The target is a YafO family toxin from a type II toxin-antitoxin system of Pseudomonas.

Target sequence: MSAVKVSDLFKESTGWYDFFIDFHDYKLCGDLPDLFGRDEELDLADMFHIHLAATEAVQAKWRAAKLQFRRTKDTDQPEDDFWLIYAYHLLRDEYLLLTILGPDAHSREQWGLICGICIRKL

Starting nanobody (VHH) sequence: EVQLVESGGGLVQAGGSLRLSCAASGSISSIFITGWYRQAPGKQRVVVASIFSGGLTSYSNSVKGRFTISRDNAKNTVYLQMNSLKPEDTAVYYCWLLRLLIGRYWGQGTQVTVSS

Predicted structure:
Amino acid sequence: MSAVKVSDLFKESTGWYDFFIDFHDYKLCGDLPDLFGRDEELDLADMFHIHLAATEAVQAKWRAAKLQFRRTKDTDQPEDDFWLIYAYHLLRDEYLLLTILGPDAHSREQWGLICGICIRKL
Amino acid sequence: EVQLVESGGGLVQAGGSLRLSCAASGSISSIFITGWYRQAPGKQRVVVASIFSGGLTSYSNSVKGRFTISRDNAKNTVYLQMNSLKPEDTAVYYCWLLRLLIGRYWGQGTQVTVSS
């Protein structure tokens, strides 16, 4: 049975518990919350990111889009660009919520932060 | 409604220091992240530093090791300590705040000028 764990770093974010509940429902129950957008593997193995709708304006746009894949950044609004970073350990069948990146999460400068906080043993 | 008031900008010689402040007032519940952007003449506004509500900080590569973002929750104020300033740090610096699931807010900006 899949499990969802949360890192100490992730718990430092406002709303982390609600993100955890939404992530649990999303992965284990198949529910897509308004908060979550495109979910893709990063160029780093076993690391993934989910685009986040951190404002009501972004959530409203994503409700209209219907498809999760289309729930991605607006190129004119990089300040609304946030990611939830998680890992999946295939052998343990476990998800680990690692951190939230942003604003401007697609910036190459944010990728150094991902590498520095990557936790694979949990 | 949220208002952001920036202060601390000015003219400084290269190698000098400045401390920017951004005081937030109004409806400031649910702060998710706050930070600083800057916009140099003729260039796009870019992120400088940010601090999440739980204390996690992030810096652009151009300022790492020289700038420090910090927060005083009692005063609802965020600071940017800028050390070892260079002429390329010359820009208008904007305070920025996001209330989770509500919206983002910008200050009016404060000019920082670093002379060689």

All structures here were computer models of the nanobody with its target, and all binding outcomes were predicted from them, not measured.

## Step 1: W96F + L100F

Both swaps were in the nanobody's CDR3, one shrinking an aromatic side chain and the other introducing one. The starting design, which served as the reference, could not be placed reliably on the target, so the partners of W96 and L100 were unknown. The pair was predicted to weaken binding and was dropped. The variant's placement was also uncertain, and neither swap could be singled out.

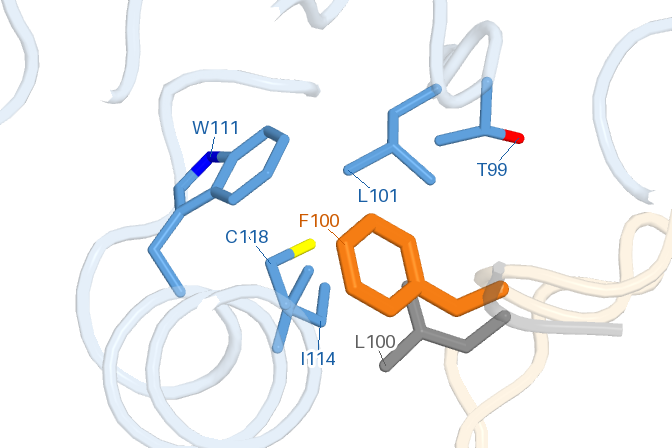
Binder swap L100F near target T99, L101, W111, I114 and C118, with the old binder overlaid on the new pose, the old side chain gray, the new one orange and target residues blue. Only one of the repeated predictions is pictured each time, with dashes for its possible hydrogen bonds; only those that persist from model to model count as bonds in the text.

## Step 2: I102T

CDR3 residue I102, with no dependable contacts, became a smaller, more polar threonine. Predicted binding was weaker, so isoleucine stayed. No trustworthy complex emerged to explain why.

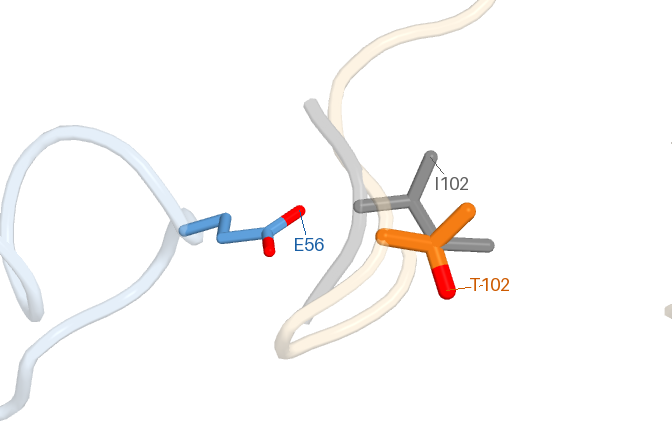
Binder swap I102T beside target E56.

## Step 3: R99T

This swap removed a long, positively charged CDR3 side chain whose partners were unknown. The calculation disfavored it, and R99 was retained. With the binding mode unresolved, the loss could not be traced to any interaction.

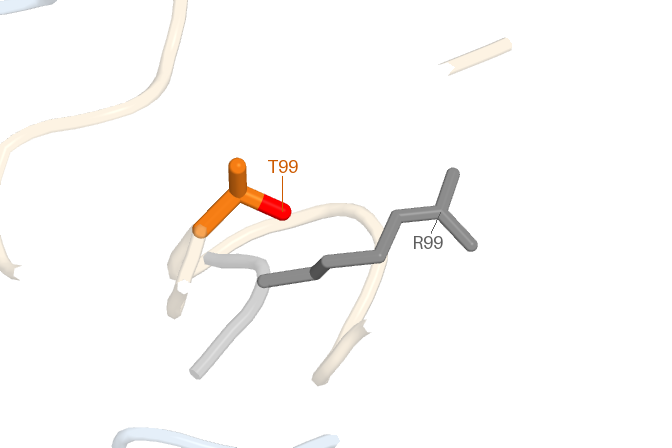
Binder swap R99T, with no target residue near enough to draw.

## Step 4: L98Y

Tyrosine put a ring and a hydroxyl in place of CDR3 residue L98, which had no established contacts. The variant was expected to be a weaker binder and was set aside. Its model was too uncertain to tell whether bulk or polarity was responsible.

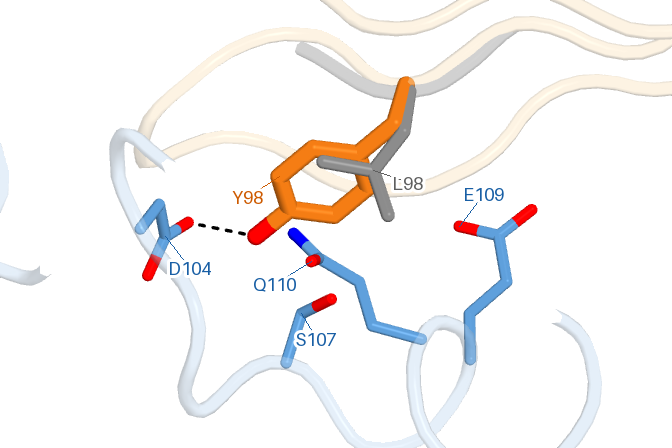
Binder swap L98Y near target D104, S107, E109 and Q110, with the old binder overlaid on the new pose.

## Step 5: L100E + R104S

These swaps made CDR3 more negative by adding an acid and removing an arginine, at positions with no known partners. Together they were predicted to weaken binding, and neither was kept. Without a credible placement, this was no evidence that the target repelled negative charge.

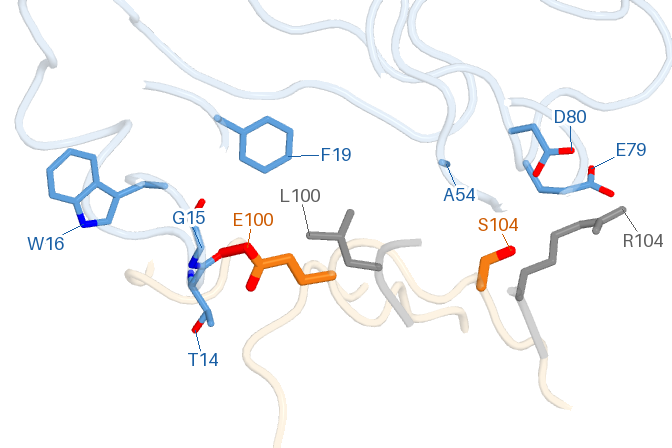
Binder swaps L100E + R104S with target T14, G15, W16, F19, A54, E79 and D80.

## Step 6: G54N + R104S

Here G54 in CDR2 gained an amide side chain while R104 in CDR3 again became serine. Neither original residue had assignable contacts. The combination was disfavored by the calculation, leaving the reference unchanged. R104S was common to this step and the previous one, but it was not tried alone, and the unresolved complex gave no way to divide the blame.

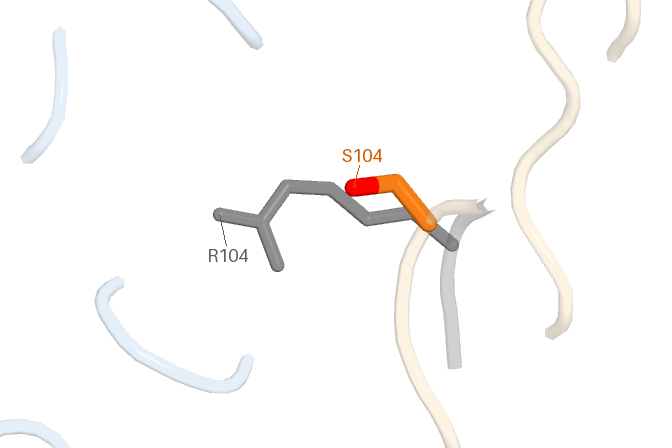
Binder swap R104S, with the old binder overlaid on the new pose and no target residue within drawing range.

## Step 7: S53T

Threonine preserved the hydroxyl of CDR2 residue S53, whose partners were undetermined, and added a methyl group. Predicted binding was weaker, and serine remained. The variant had no convincing placement from which to infer a cause.

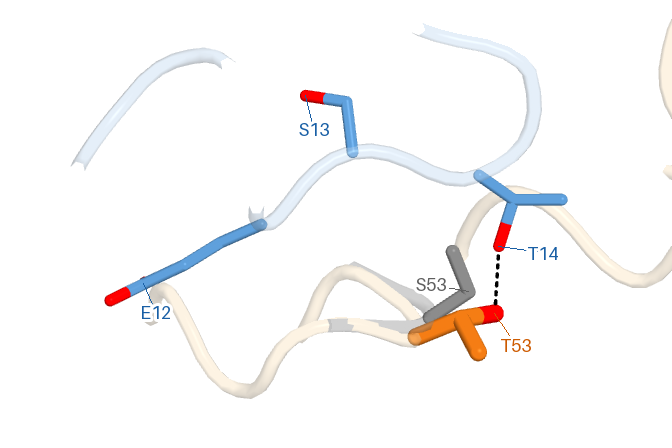
Binder swap S53T next to target E12, S13 and T14.

## Step 8: L100R

CDR3 residue L100, still without defined contacts, was changed on its own to arginine. This was predicted to weaken binding and was discarded. Along with steps 1 and 5, it hinted that leucine suited the position, although no reliable structure supported that reading.

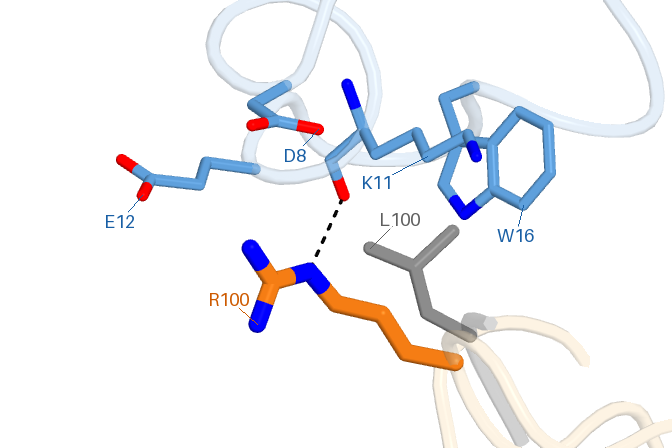
Binder swap L100R near target D8, K11, E12 and W16, with the old binder overlaid on the new pose.

## Step 9: S53H + G103S

Two small residues with unknown partners were enlarged, S53 in CDR2 and G103 in CDR3. The result was expected to be a weaker binder, so the starting design remained the reference. The complex was again too ambiguous to interpret.

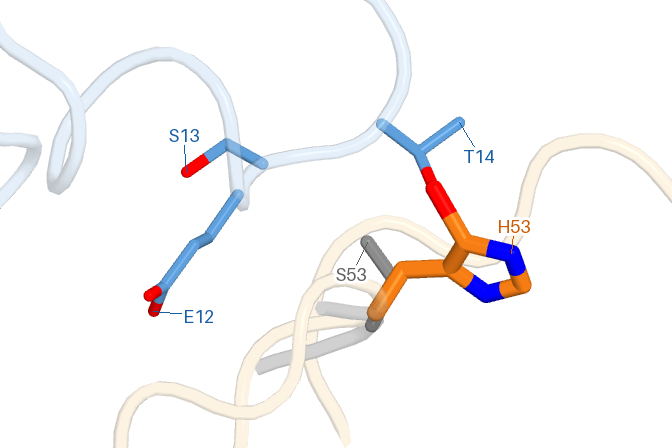
Binder swap S53H alongside target E12, S13 and T14.

## Step 10: L101F

The nanobody's L101, another CDR3 residue without assignable contacts, became phenylalanine. This swap was predicted to strengthen binding, and the variant became the reference.

The nanobody now had a well-defined position on the target. Its F101 rested against target F19 and L35, and its backbone hydrogen-bonded to the backbone of target A54. The ring may have helped seat the loop on that hydrophobic patch, but the backbone bond did not in itself require an aromatic residue.

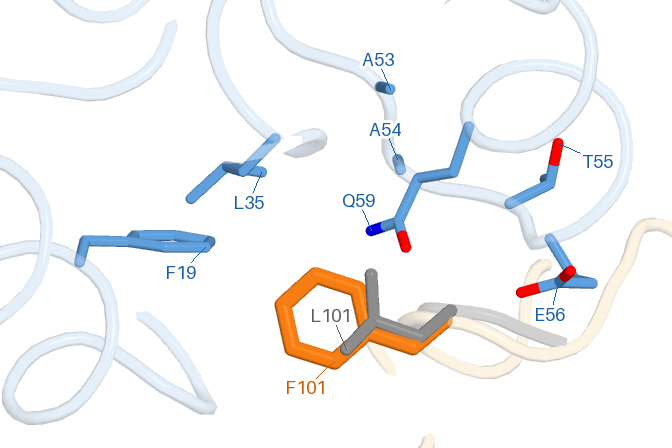
Binder swap L101F among target F19, L35, A53, A54, T55, E56 and Q59.

## Step 11: F101G + R104N

The first swap removed the CDR3 ring that lay against target F19 and L35. The second replaced R104, which leaned on target E79 and D80 and formed salt bridges with them, with a neutral amide. The calculation favored the pair, and both swaps were carried forward.

Binder G101 kept the backbone bond to target A54 and added one to the backbone of E56. Binder N104 still touched target E79 and hydrogen-bonded to D80. Elsewhere, binder V47 met target P103 and binder W96 met target F82. Target T14 lost its bond to the backbone of binder I31, its own backbone's bond to S53, and its contact with L100.

Glycine can adopt backbone angles that other residues find costly, which plausibly let CDR3 pair more closely with the target's main chain. The gain could not be assigned to either swap alone, but in this combination the ring and the salt bridges were dispensable.

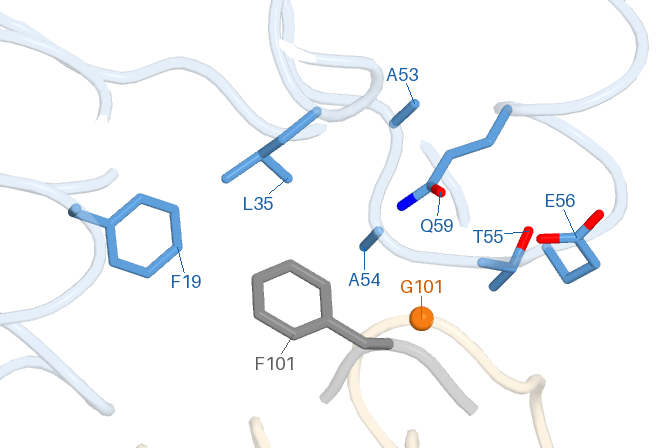
Binder swap F101G among target F19, L35, A53, A54, T55, E56 and Q59.

## Step 12: S53Y + L100A

In the reference, S53 in CDR2 sat against target T14 and hydrogen-bonded to it, while L100 in CDR3 contacted target F19 and A54. With tyrosine and alanine in their places, predicted binding was far weaker, and the pair was rejected.

The nanobody could no longer be positioned with confidence. Tyrosine may have been too large for the serine's site, and alanine too short to cover target F19. Both ideas fit the earlier losses at these positions, though the effects could not be separated here.

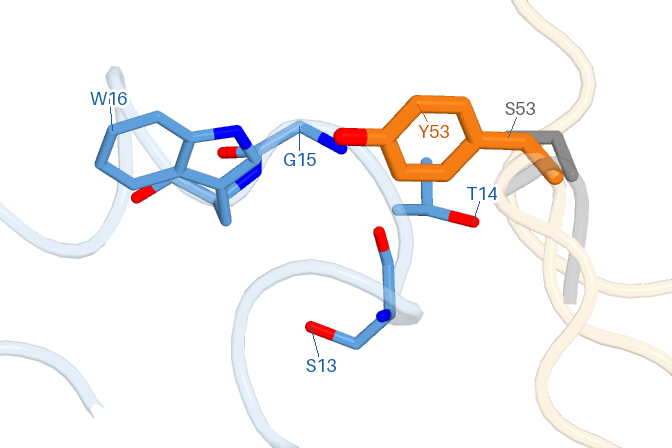
Binder swap S53Y near target S13, T14, G15 and W16, with the variant overlaid on the earlier design's pose.

## Step 13: I31L + S58R

I31 in CDR1 only grazed target T14, and S58 in CDR2 made similarly light contact with target Q110. Changing them to leucine and arginine was strongly disfavored by the calculation, so the reference stood.

Binder L31 still just brushed target T14, while R58 lay along target Q110 and hydrogen-bonded to the backbone of P103 and D104. Binder G101 gained a backbone bond to target A53. However, binder F32 lost target F82, and binder W96 and N104 stopped packing against target E79. Accommodating arginine might have disturbed that packing, but the contacts did not clearly explain so large a loss. Extra hydrogen bonds were no guarantee of a better prediction.

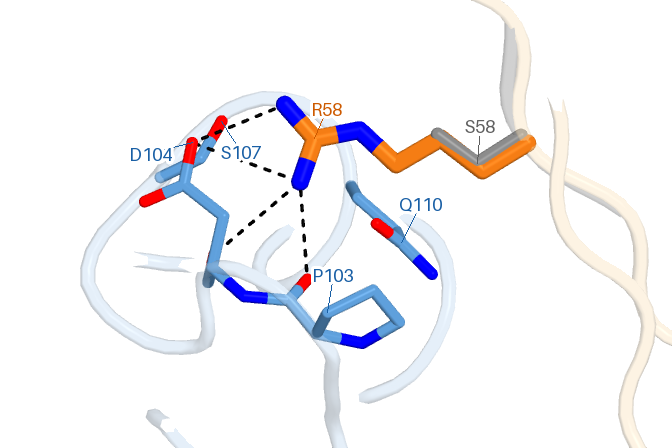
Binder swap S58R near target P103, D104, S107 and Q110, with the old binder overlaid on the new pose.

## Step 14: F32L + N104W

F32 in CDR1 was nestled among target T14, F19, A54, F82 and I100, and N104 in CDR3 touched target E79 and bonded to D80. Swapping them for leucine and tryptophan left predicted binding about the same, and the reference was kept.

The nanobody shifted on the target. Its L32 only skimmed target S13, W104 settled against target F82, and I31 picked up target F10, G15 and F19. Binder S53 lost its bond to target T14, and framework N61 lost its hold on target E109. The new hydrophobic contacts may have offset those losses, giving a different arrangement of similar quality.

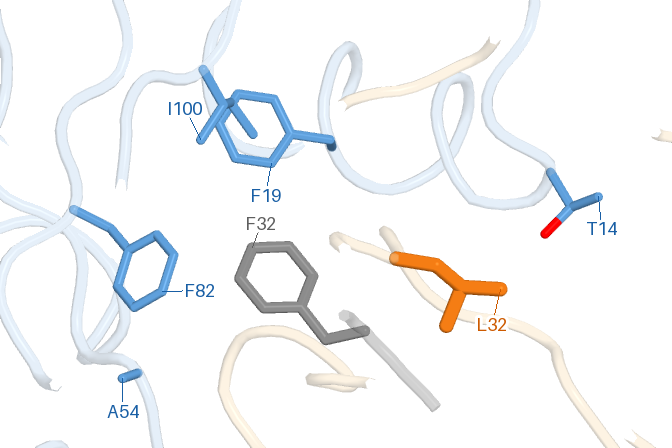
Binder swap F32L with target T14, F19, A54, F82 and I100.

## Step 15: L56I + L98N

L56 in CDR2 lay against target E12 and shared a backbone hydrogen bond with it. The nanobody's L98, in CDR3, contacted target A54, T55 and F82. With isoleucine and asparagine at these positions, the design was expected to be a stronger binder and took over as the reference.

Binder I56 touched target L9 as well as E12, without the backbone bond. Binder N98 hydrogen-bonded to the backbone of target A54, and the backbone of binder I31 regained its bond to target T14. An amide may suit the exposed main chain around target A54 better than leucine did, and isoleucine's different branching may fit better against target L9. Either swap, or both, could have produced the gain.

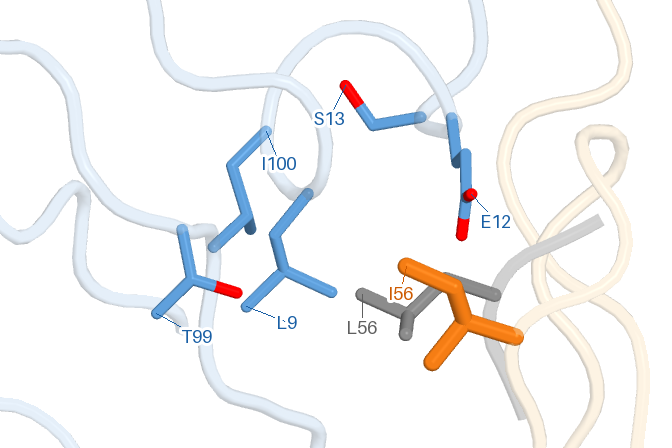
Binder swap L56I with target L9, E12, S13, T99 and I100.

## Step 16: I31L + L100G

CDR1 residue I31, bonded through its backbone to target T14, became leucine. CDR3 residue L100 gave up the side chain that contacted target F19 and A54. These swaps were predicted to weaken binding greatly and were not adopted.

As in step 12, shortening L100 coincided with the loss of a reliable binding mode, suggesting that this leucine was a hydrophobic anchor. Yet I31L had also been part of the large loss in step 13, so it remained a suspect too.

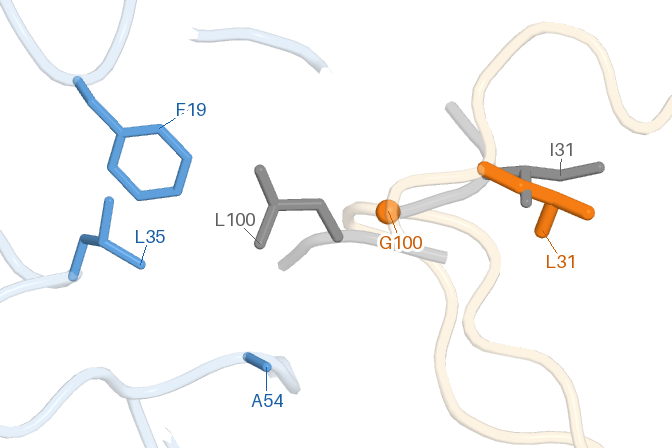
Binder swaps I31L + L100G with target F19, L35 and A54, the variant overlaid on the earlier design's pose.

## Step 17: G54N

G54 in CDR2 made only glancing contact with target E12 and T14. Asparagine, introduced alone this time, was favored by the calculation and entered the reference.

The new side chain fitted against target L9, E12 and S13 and hydrogen-bonded to T99. CDR1 adjusted as well: I31 traded its backbone bond to target T14 for packing against G15, F19 and I100, while binder F32 lost target F19 and F82. Asparagine probably filled space that glycine had left empty and supplied a polar partner for target T99. The same swap had been in a disfavored pair in step 6, where R104S or the absence of the later swaps may have masked its value.

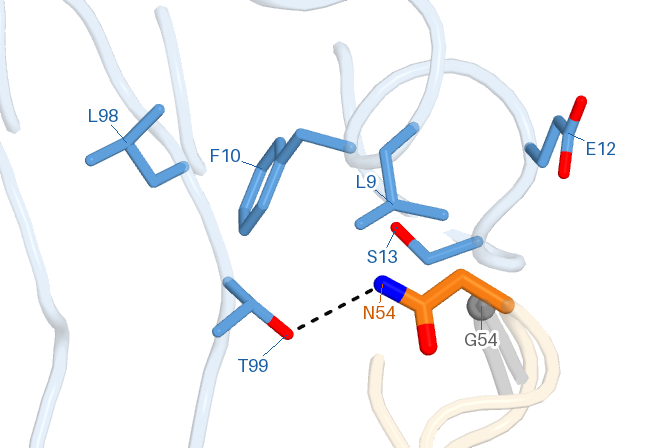
Binder swap G54N near target L9, F10, E12, S13, L98 and T99, with the old binder overlaid on the new pose.

## Step 18: R99K

R99 in CDR3 scarcely reached target A54, and lysine preserved its positive charge. Predicted binding was weaker, so arginine stayed.

K99 made the same marginal contact, but the nanobody's framework residues Y37 and V47 lost their packing against target P103. The local contacts did not explain this. Since threonine had also been disfavored here, arginine may have supported the loop's shape in a way that charge alone could not.

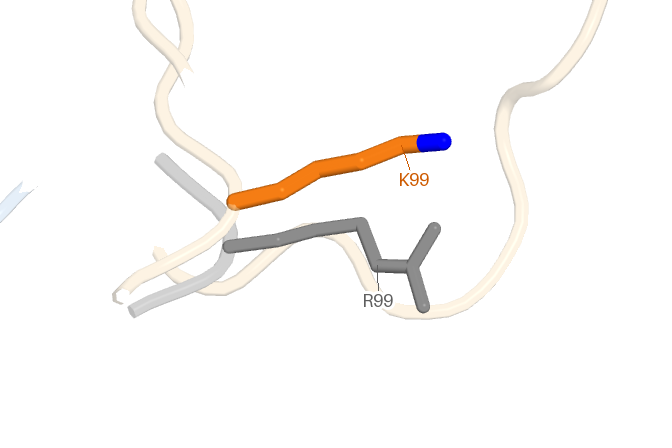
Binder swap R99K, with no target residue close enough to show.

## The best design and what this target wants

The best design was the reference from step 17, which differed from the start by G54N + L56I + L98N + L101G + R104N. It was expected to be a far stronger binder than the starting nanobody, and its interface was modeled with confidence.

Final sequence: EVQLVESGGGLVQAGGSLRLSCAASGSISSIFITGWYRQAPGKQRVVVASIFSNGITSYSNSVKGRFTISRDNAKNTVYLQMNSLKPEDTAVYYCWLNRLGIGNYWGQGTQVTVSS

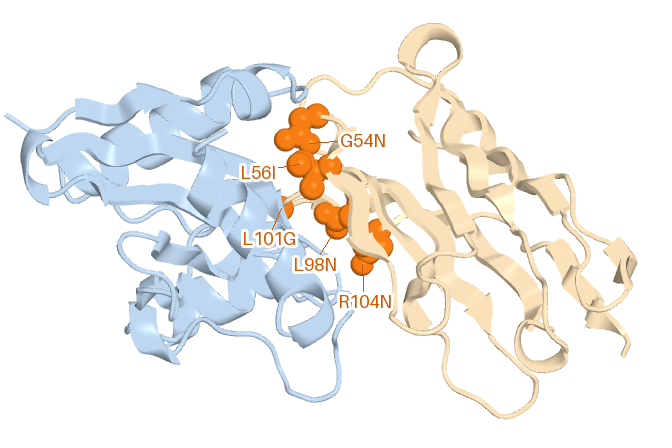
The whole final complex, with the target pale blue, the binder pale orange and the side chains that differ from the start as orange spheres.

The predictions favored a CDR3 that combined backbone pairing with hydrophobic anchoring. Binder G101 bonded to the main chain of target A53, A54 and E56 and also to Q59, I102 paired with the backbone of target E56, and the N98 amide bonded to that of target A54. Beside them, binder L100 covered target F19, L35 and L52. A neutral amide sufficed at binder position 104.

In CDR2, the predictions favored compact polar side chains, with S53 bonding to the backbone of target T14 and N54 to target T99, next to a branched hydrophobe, I56, on target L9 and L113. Further nonpolar support came from binder I31 on target G15, F19 and I100, binder F52 on target S13 and I100, binder I33 and W96 on target F82, and binder Y37, V47 and W96 on target P103. Most of these supporting positions were never varied, so their roles rested on the model alone.

The swaps to avoid, by these predictions, were replacing binder L100 or R99, enlarging S53, and making I102 a threonine, each disfavored in at least one single swap. The largest predicted losses came from pairs that shortened L100 or contained I31L, the latter including the pair with a long arginine at binder position 58.